Designing a minibinder for an archaeal glutamine amidotransferase domain

How can a small protein cover greasy side chains, satisfy exposed backbone groups and accommodate both acidic and basic neighbours at once? That is the problem posed by this site on an archaeal glutamine amidotransferase type-2 domain-containing protein.

Target sequence: MCGIIGVFNRKNHKELVEKGLEIIKYRGLDGKKVYSNINYSIGHLLHSIVGFVEQPIKNRFVANCEIYNWEELNRKYNLKAKNDAELLFYFVDKGLDLDELDGSYAFALIKDDKVILARDILGIKPLWYTNKDGFMFASEKKVFKEMIELNPRKIVV

Starting binder, 64 residues: MKVIVVPIPESDVLEGIENGESPNGYLLKRVVELAKLSEEEIKKIAEENAKASKYPEIVVVVLN

Structure prediction before any mutation:
Amino acid sequence: MCGIIGVFNRKNHKELVEKGLEIIKYRGLDGKKVYSNINYSIGHLLHSIVGFVEQPIKNRFVANCEIYNWEELNRKYNLKAKNDAELLFYFVDKGLDLDELDGSYAFALIKDDKVILARDILGIKPLWYTNKDGFMFASEKKVFKEMIELNPRKIVV
Amino acid sequence: MKVIVVPIPESDVLEGIENGESPNGYLLKRVVELAKLSEEEIKKIAEENAKASKYPEIVVVVLN
């Protein structure tokens, strides 16, 4: 279980991310990391003692995921990913064969002038956002006020 | 800063499945596509897709 948080368009964005990470610290006790620039902060909580890759990846990707076939894909494409989150990042950032990915995820990707939030279609990994006072996202609703659940697609009736 | 919620038509996902695509693969391909588009192009897609069906959603925030 991992956690992701981000705050954009707020002066106190770093403080808000740090406070939010503390609220959901139980999702990952093995470490935390925050990337901040003048405009935003994004943060990650790690829950693993094996295969340590710090997030945010390249200061622009945070994910809570389990990609079951990541080692096979890593070898197939010679990507040198150190864990499944880094493998997912390479696939999404490079636009590789996305149909081959087998797993669950919730992530934020910063690319060029955009931040993109997405979840796996079954919604296995949680993700919430709000735009009421700046833009914020988190793995859990309780981190910020007035959060909206990002809707996953439902295939089963 | 602009926040655009892009619904993904269920019928498009189902059509993709019938053609051998994975549902998650379909969604991730839309993420890659949206990352390359302008704000106006993303708004048009979101508006068109909203007519067709319900969720899932991809949230795109255009930074200024």

Every verdict on binding here comes from a computed assessment of predicted structures, so neither structures nor outcomes are measured. All substitutions are in the binder. Each variant is built on and compared with the current lead, the best design so far.

1. Problem: What is the expected affinity change for N24R in the second helix with I42L in the third? Solution: A large decrease. In the starting binder, Asn24 hydrogen-bonds to target Tyr105 and the backbone of target Ile121, while Ile42 rests against target Lys114. The variant cannot be placed reliably on the target. Arginine may be too long for the space asparagine occupies, but neither substitution is tested alone.

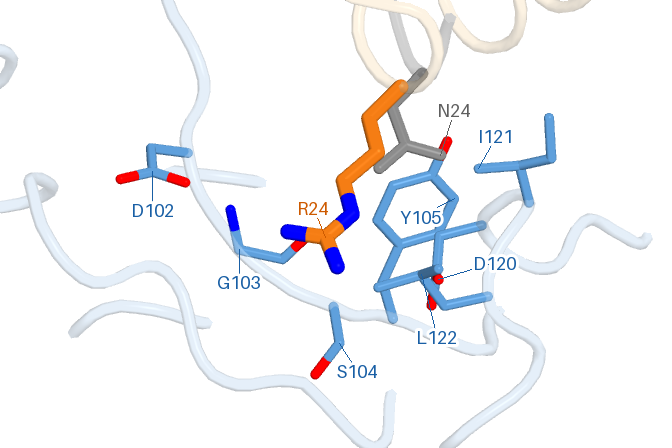
N24R is shown with the old side chain gray, the new one orange and target residues, including Tyr105, Asp120 and Ile121, blue. Each close-up shows one of several predicted models, with close polar atoms joined by dashes; only those that persist from model to model count as bonds in the text.

2. Problem: The claim is that Y55D, in the loop before the second strand, makes a better binder. Agree or disagree? Solution: Agree; it is predicted to bind better. Binder Tyr55 lies against target Asn151, whereas Asp55 meets target Arg153. An acid plausibly suits this basic stretch, although no salt bridge appears. Y55D is carried forward.

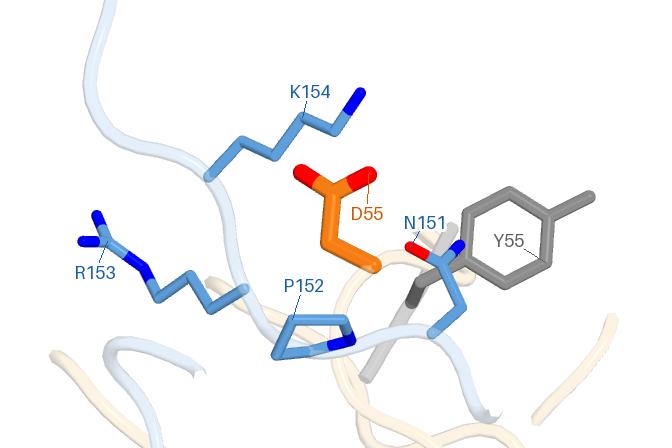
Y55D is shown beside target Asn151, Pro152, Arg153 and Lys154.

3. Problem: True or false: K54E in that loop, with V62I in the second strand, weakens binding. Solution: False; predicted binding becomes far stronger. Binder Lys54 only grazes target Asn151. Glu54 also makes only light contacts, but these extend to target Arg153 and Lys154, where a negative charge should be more welcome. The larger Ile62 settles against target Lys114, which valine hardly reaches. Either substitution could supply the gain, and both are kept.

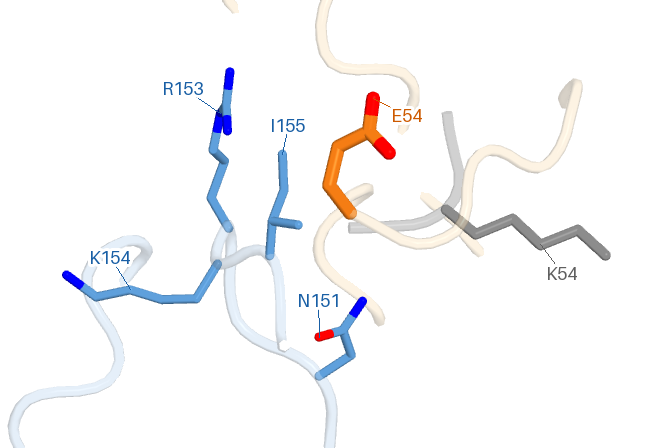
K54E is shown near target Asn151, Arg153, Lys154 and Ile155, with the old binder laid onto the new pose.

4. Problem: Does the loop substitution P56T improve binding? Solution: No, it is a large predicted regression. Binder Pro56 nestles against target Pro152 and Arg153, which threonine merely brushes, and the backbone of binder Asp55 loses its hydrogen bond to target Asn151. Proline's ring restricts the backbone and probably holds this loop in a shape that fits.

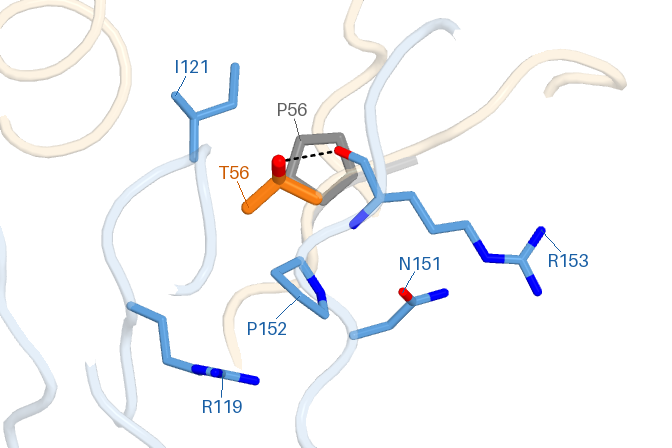
P56T is shown among target Ile121, Asn151, Pro152 and Arg153.

5. Problem: How is affinity expected to change with A35S in the second helix plus E54F and D55Y in the loop? Solution: It falls sharply. Binder Ser35 retains alanine's backbone hydrogen bond to target Lys114. Phe54 only skims target Lys154, and Tyr55 leans on that lysine but lacks the backbone bond Asp55 makes to target Asn151. Removing both acids beside a basic segment may be the cost, though the individual effects cannot be separated.

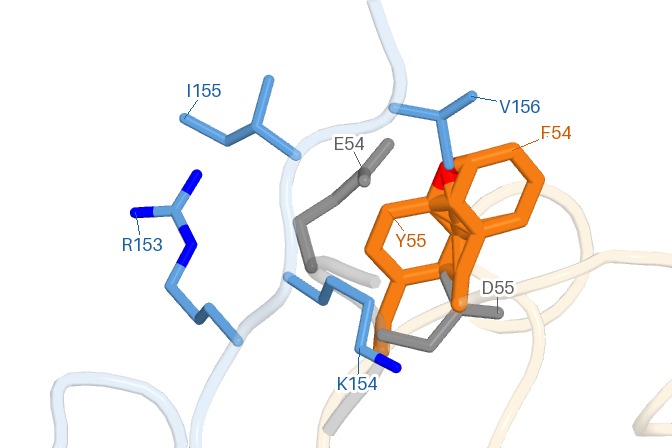
E54F and D55Y are shown along target Arg153 to Val156, with the old binder laid onto the new pose.

6. Problem: The claim is that S22T, just before the second helix, with S53E and D55Y in the loop, beats the current lead. Agree or disagree? Solution: Agree; modelled binding improves. Binder Thr22 keeps serine's backbone hydrogen bond to target Asp99 and adds a side-chain bond and close contact. Binder positions 53 and 55 trade backbone bonds to target Asn151 for strand-like pairing, Glu53 with target Val156 and Tyr55 with target Lys154. The tyrosine also lies against both of those residues. D55Y appears in the previous variant too, so its value may depend on its neighbours. All three substitutions enter the current lead.

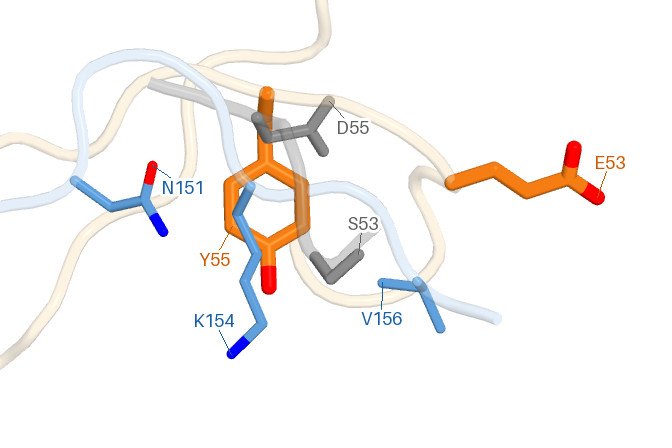
D55Y and S53E are shown with target Asn151, Lys154 and Val156.

7. Problem: True or false: L27G in the second helix, with E57Q and V61I in the second strand, weakens binding. Solution: True; it is predicted to be much weaker. Glycine removes binder Leu27's contact with target Ile121 and may loosen the helix. Gln57 still touches target Asn151 but loses Glu57's hydrogen bonds to it. Ile61 keeps valine's contacts and also reaches target Leu117, which does not rescue the combination.

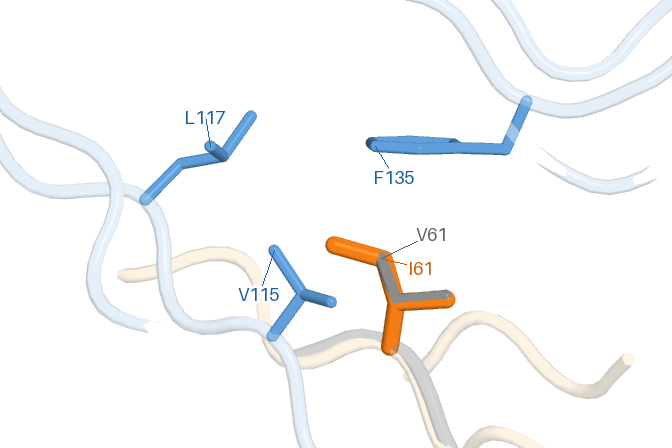
V61I is shown with target Val115, Leu117 and Phe135.

8. Problem: Is binding improved by L34R in the second helix, Y55W in the loop and E57L in the second strand? Solution: No, computed binding is far worse. Binder position 34 stays peripheral. Trp55 contacts target Arg153 instead of pairing with target Lys154, and Leu57 takes target Arg119 as its backbone partner in place of target Asn151. Binder Thr22 also loses its bonds to target Asp99, suggesting a disturbance that spreads across the interface.

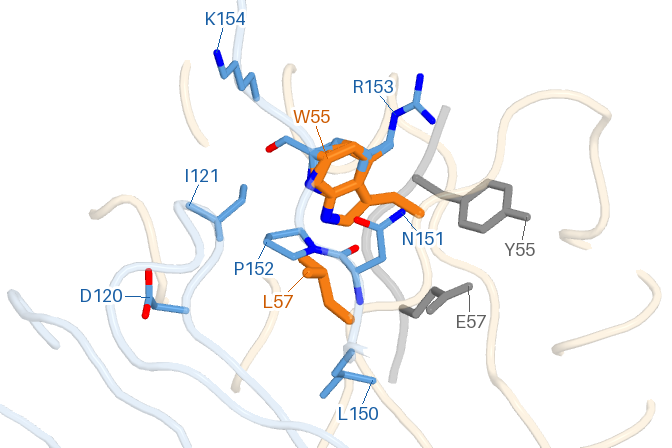
E57L and Y55W are shown near target Ile121, Asn151, Arg153 and Lys154.

9. Problem: What affinity change is expected from the loop substitutions E21D and E54Q with V60Y in the second strand? Solution: A large decrease. Binder Asp21, like glutamate, leaves a negative charge near target Asp99. Tyr60 retains valine's contact with target Ile116 and adds target Lys114. In the current lead, Glu54 forms a salt bridge with target Arg153 and touches target Ile155, whereas neutral Gln54 has no lasting contact. That loss is a plausible cause, but it is not isolated.

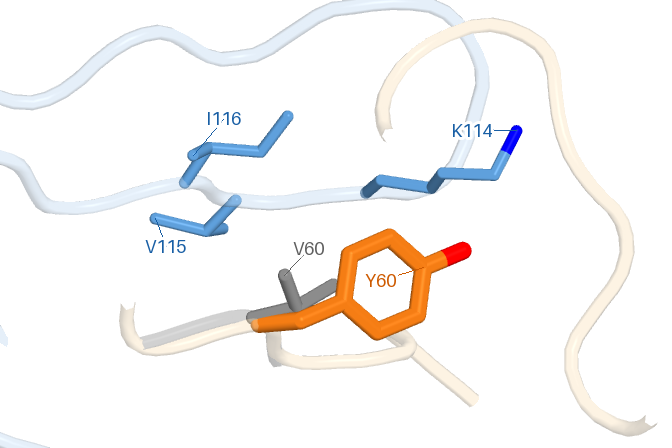
V60Y is shown beside target Lys114, Val115 and Ile116.

10. Problem: The claim is that T22K, just ahead of the second helix, makes a better binder. Agree or disagree? Solution: Disagree; it is predicted to bind far worse. Lysine might seem a natural partner for target Asp99, yet no salt bridge forms. The backbone hydrogen bond survives, while threonine's side-chain bond and snug contact disappear. A short hydroxyl-bearing side chain seems to serve better here than a long, flexible positive one.

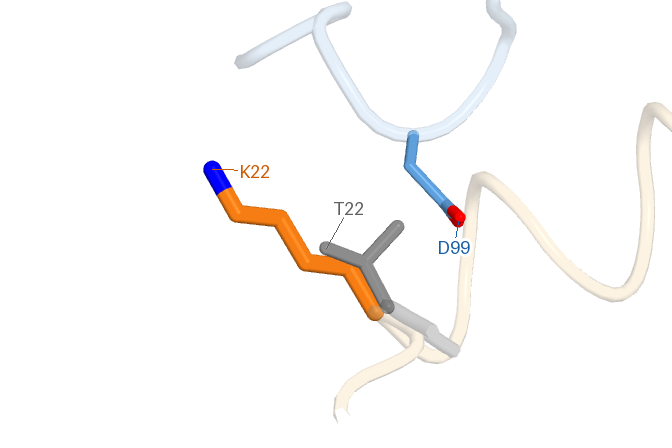
T22K is shown next to target Asp99.

11. Problem: True or false: K36T in the second helix, with the loop substitution A52V, weakens binding. Solution: True; expected binding drops steeply. Binder position 36 hardly meets target Lys114 with either side chain, and Val52 loses alanine's faint contact with target Val156. These contacts do not explain so large a drop. The effect may be indirect, since binder Glu53 no longer pairs with target Val156.

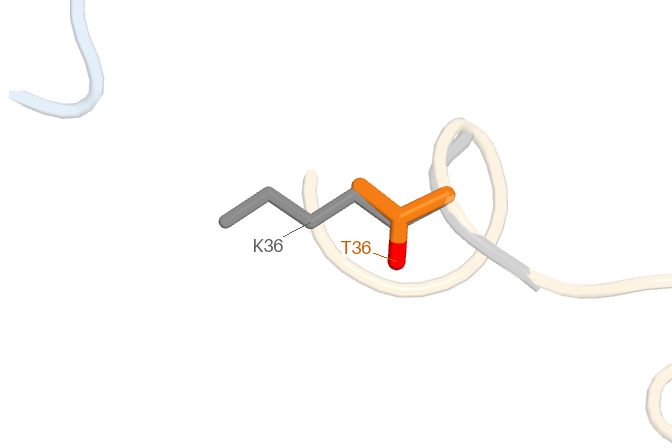
K36T is shown with no target residue close enough to be drawn.

12. Problem: Does G25V, in the second helix, represent an improvement? Solution: No, it is a predicted regression. Binder Gly25 barely reaches target Leu98 and Asp99, while valine presses against target Phe91, Asp99, Glu100 and Leu101. However, binder Thr22 loses its hydrogen bonds to target Asp99. The added bulk probably shifts the helix, buying new contact at the expense of well-placed polar bonds.

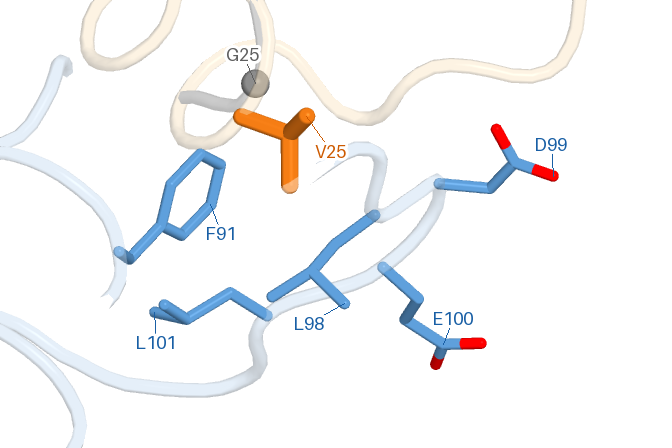
G25V is shown among target Phe91, Leu98, Asp99, Glu100 and Leu101.

13. Problem: What is the expected affinity change for V3I in the first strand, E10S in the first helix and K29R in the second helix? Solution: None to speak of. Binder Ile3 covers target Asn131 and Phe135 as valine does, and Arg29 preserves lysine's contact with target Leu98 and salt bridge to target Asp99. Ser10 gives up a salt bridge to target Arg153, so that bridge is perhaps dispensable or offset by the other substitutions. The current lead stays.

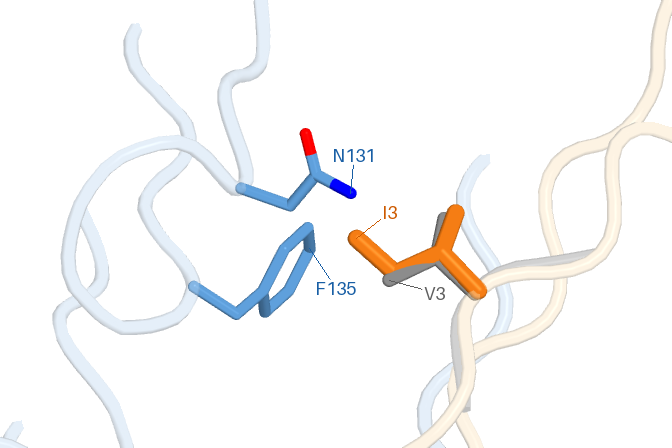
V3I is shown with target Asn131 and Phe135.

14. Problem: The claim is that V31L, in the second helix, outdoes the current lead. Agree or disagree? Solution: Disagree; modelled binding is far worse. Both side chains sit against target Phe107 and Ile116, so the direct contacts offer no explanation. Leucine may crowd the space and nudge the binder, which would fit binder Asn24 losing its bond to the backbone of target Gly103 and binder Pro56 leaving target Ile121.

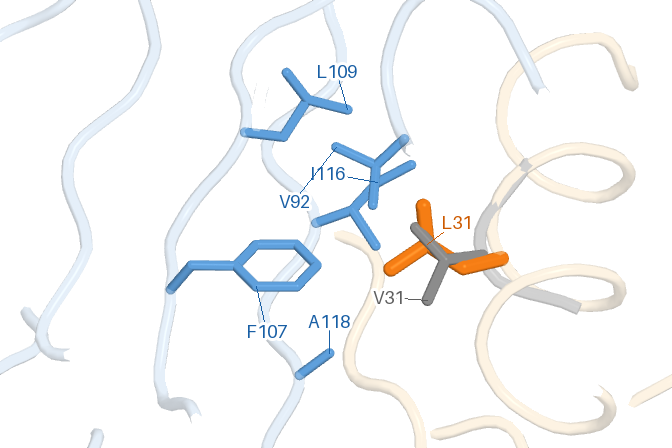
V31L is shown among target Val92, Phe107, Leu109, Ile116 and Ala118.

15. Problem: True or false: the loop substitutions E21G, Y55H and L63K together weaken binding. Solution: True, and by a wide predicted margin. Binder Gly21 removes a like charge near target Asp99, but His55 loses tyrosine's backbone pairing with target Lys154 and contact with target Val156. Lys63 stays paired with target Asp113 yet lacks leucine's contact with target Phe8. These losses probably outweigh any relief from repulsion.

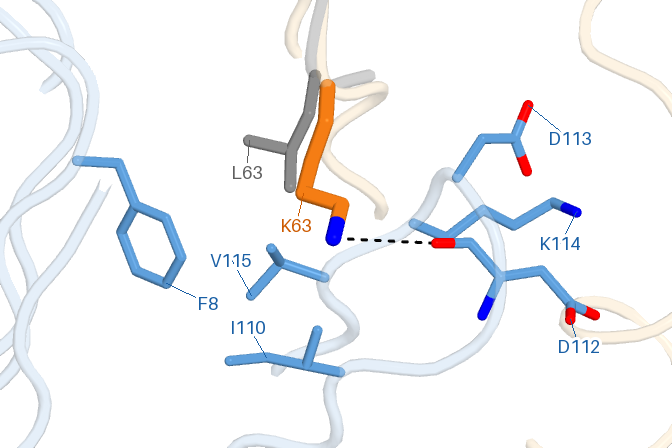
L63K is shown near target Phe8, Asp113 and Val115.

16. Problem: Does V59R, in the second strand, improve binding? Solution: No, the prediction is a severe regression. Binder Val59 pairs its backbone with target Leu117 and tucks its side chain among target Leu117, Tyr129 and Leu150. With arginine, no trustworthy bound arrangement emerges. The likely reason is that this largely nonpolar pocket cannot house a long, charged side chain.

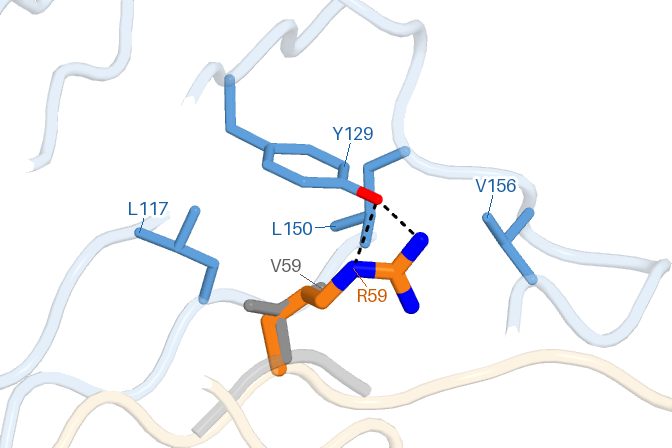
V59R is shown with target Leu117, Tyr129, Leu150 and Val156.

17. Problem: How is affinity expected to respond to the loop substitution P56A? Solution: It decreases greatly. In the current lead, Pro56 fits against target Ile121 and Pro152, while alanine only grazes target Asn151. Binder Glu53 also loses its pairing with target Val156. Since threonine fares badly here too, proline's ring and rigidity both seem likely to matter.

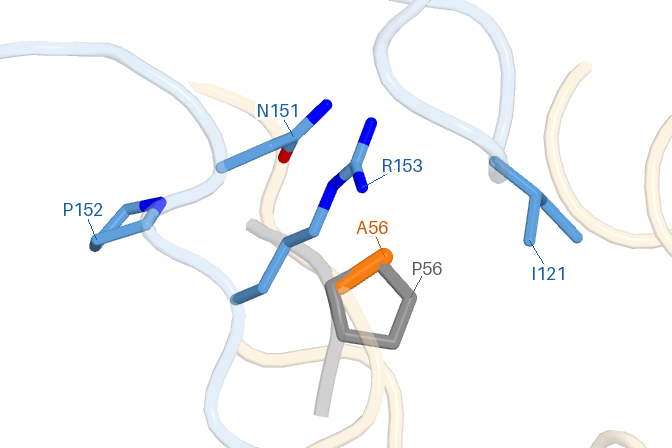
P56A is shown beside target Ile121, Asn151, Pro152 and Arg153.

18. Problem: The claim is that L63F, just past the second strand, makes a better binder. Agree or disagree? Solution: Disagree; it is predicted to bind worse. Phenylalanine keeps leucine's contacts with target Phe8 and Val115 and its backbone bond to target Asp113, but no longer rests against that aspartate. Binder Val61 and Ile62 lose their side-by-side packing with target Val115 and Lys114, respectively, suggesting that the ring unsettles the strand.

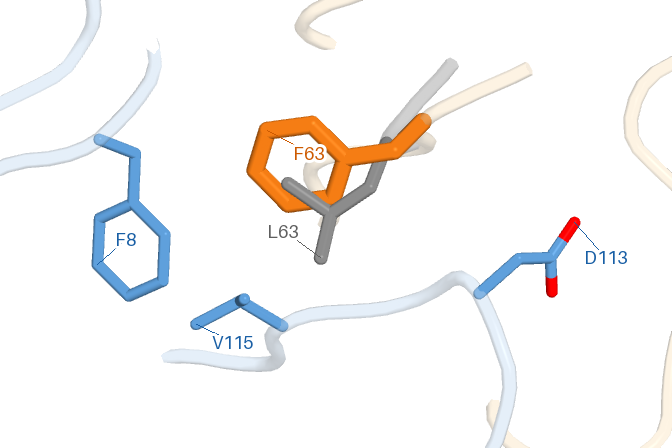
L63F is shown with target Phe8, Asp113 and Val115.

The best design overall is variant 6, predicted to bind far better than the start, with a confidently modelled interface. It carries S22T, S53E, K54E and V62I, with position 55 back to tyrosine.

Final binder: MKVIVVPIPESDVLEGIENGETPNGYLLKRVVELAKLSEEEIKKIAEENAKAEEYPEIVVVILN

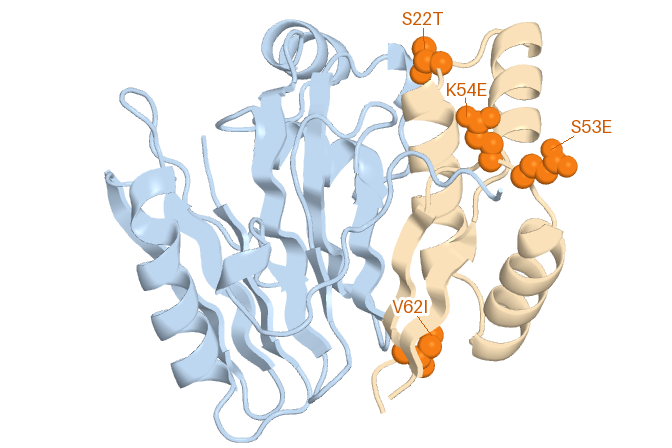
The final complex is shown with the target pale blue, the binder pale orange and side chains that differ from the start as orange spheres.

What does this target want from a binder? The predictions favor backbone pairing supported by closely fitting side chains. Binder Val59, Val61 and Leu63 pair with target Leu117, Val115 and Asp113 while covering nonpolar surface with aliphatic groups. Binder Glu53, Tyr55 and Glu57 pair with target Val156, Lys154 and Asn151. Within that stretch, the predictions favor proline at 56 and, on the evidence of combined substitutions, an acid at 54 facing target Arg153.

Along the binder's second helix, the favored design lays Leu27, Leu28 and Val31 over a surface that includes target Ile121, Tyr105, Phe107 and Ile116. Compact polar side chains at binder positions 22 and 24 supply hydrogen bonds, glycine leaves room at 25, and a positive charge at 29 meets target Asp99.

The predictions argue against long positive side chains at binder positions 22 and 59, and possibly 24, against replacing Pro56, and against extra bulk at 25, 31 or 63. They favor preserving the existing hydrogen bonds and fit over simply touching more of the target.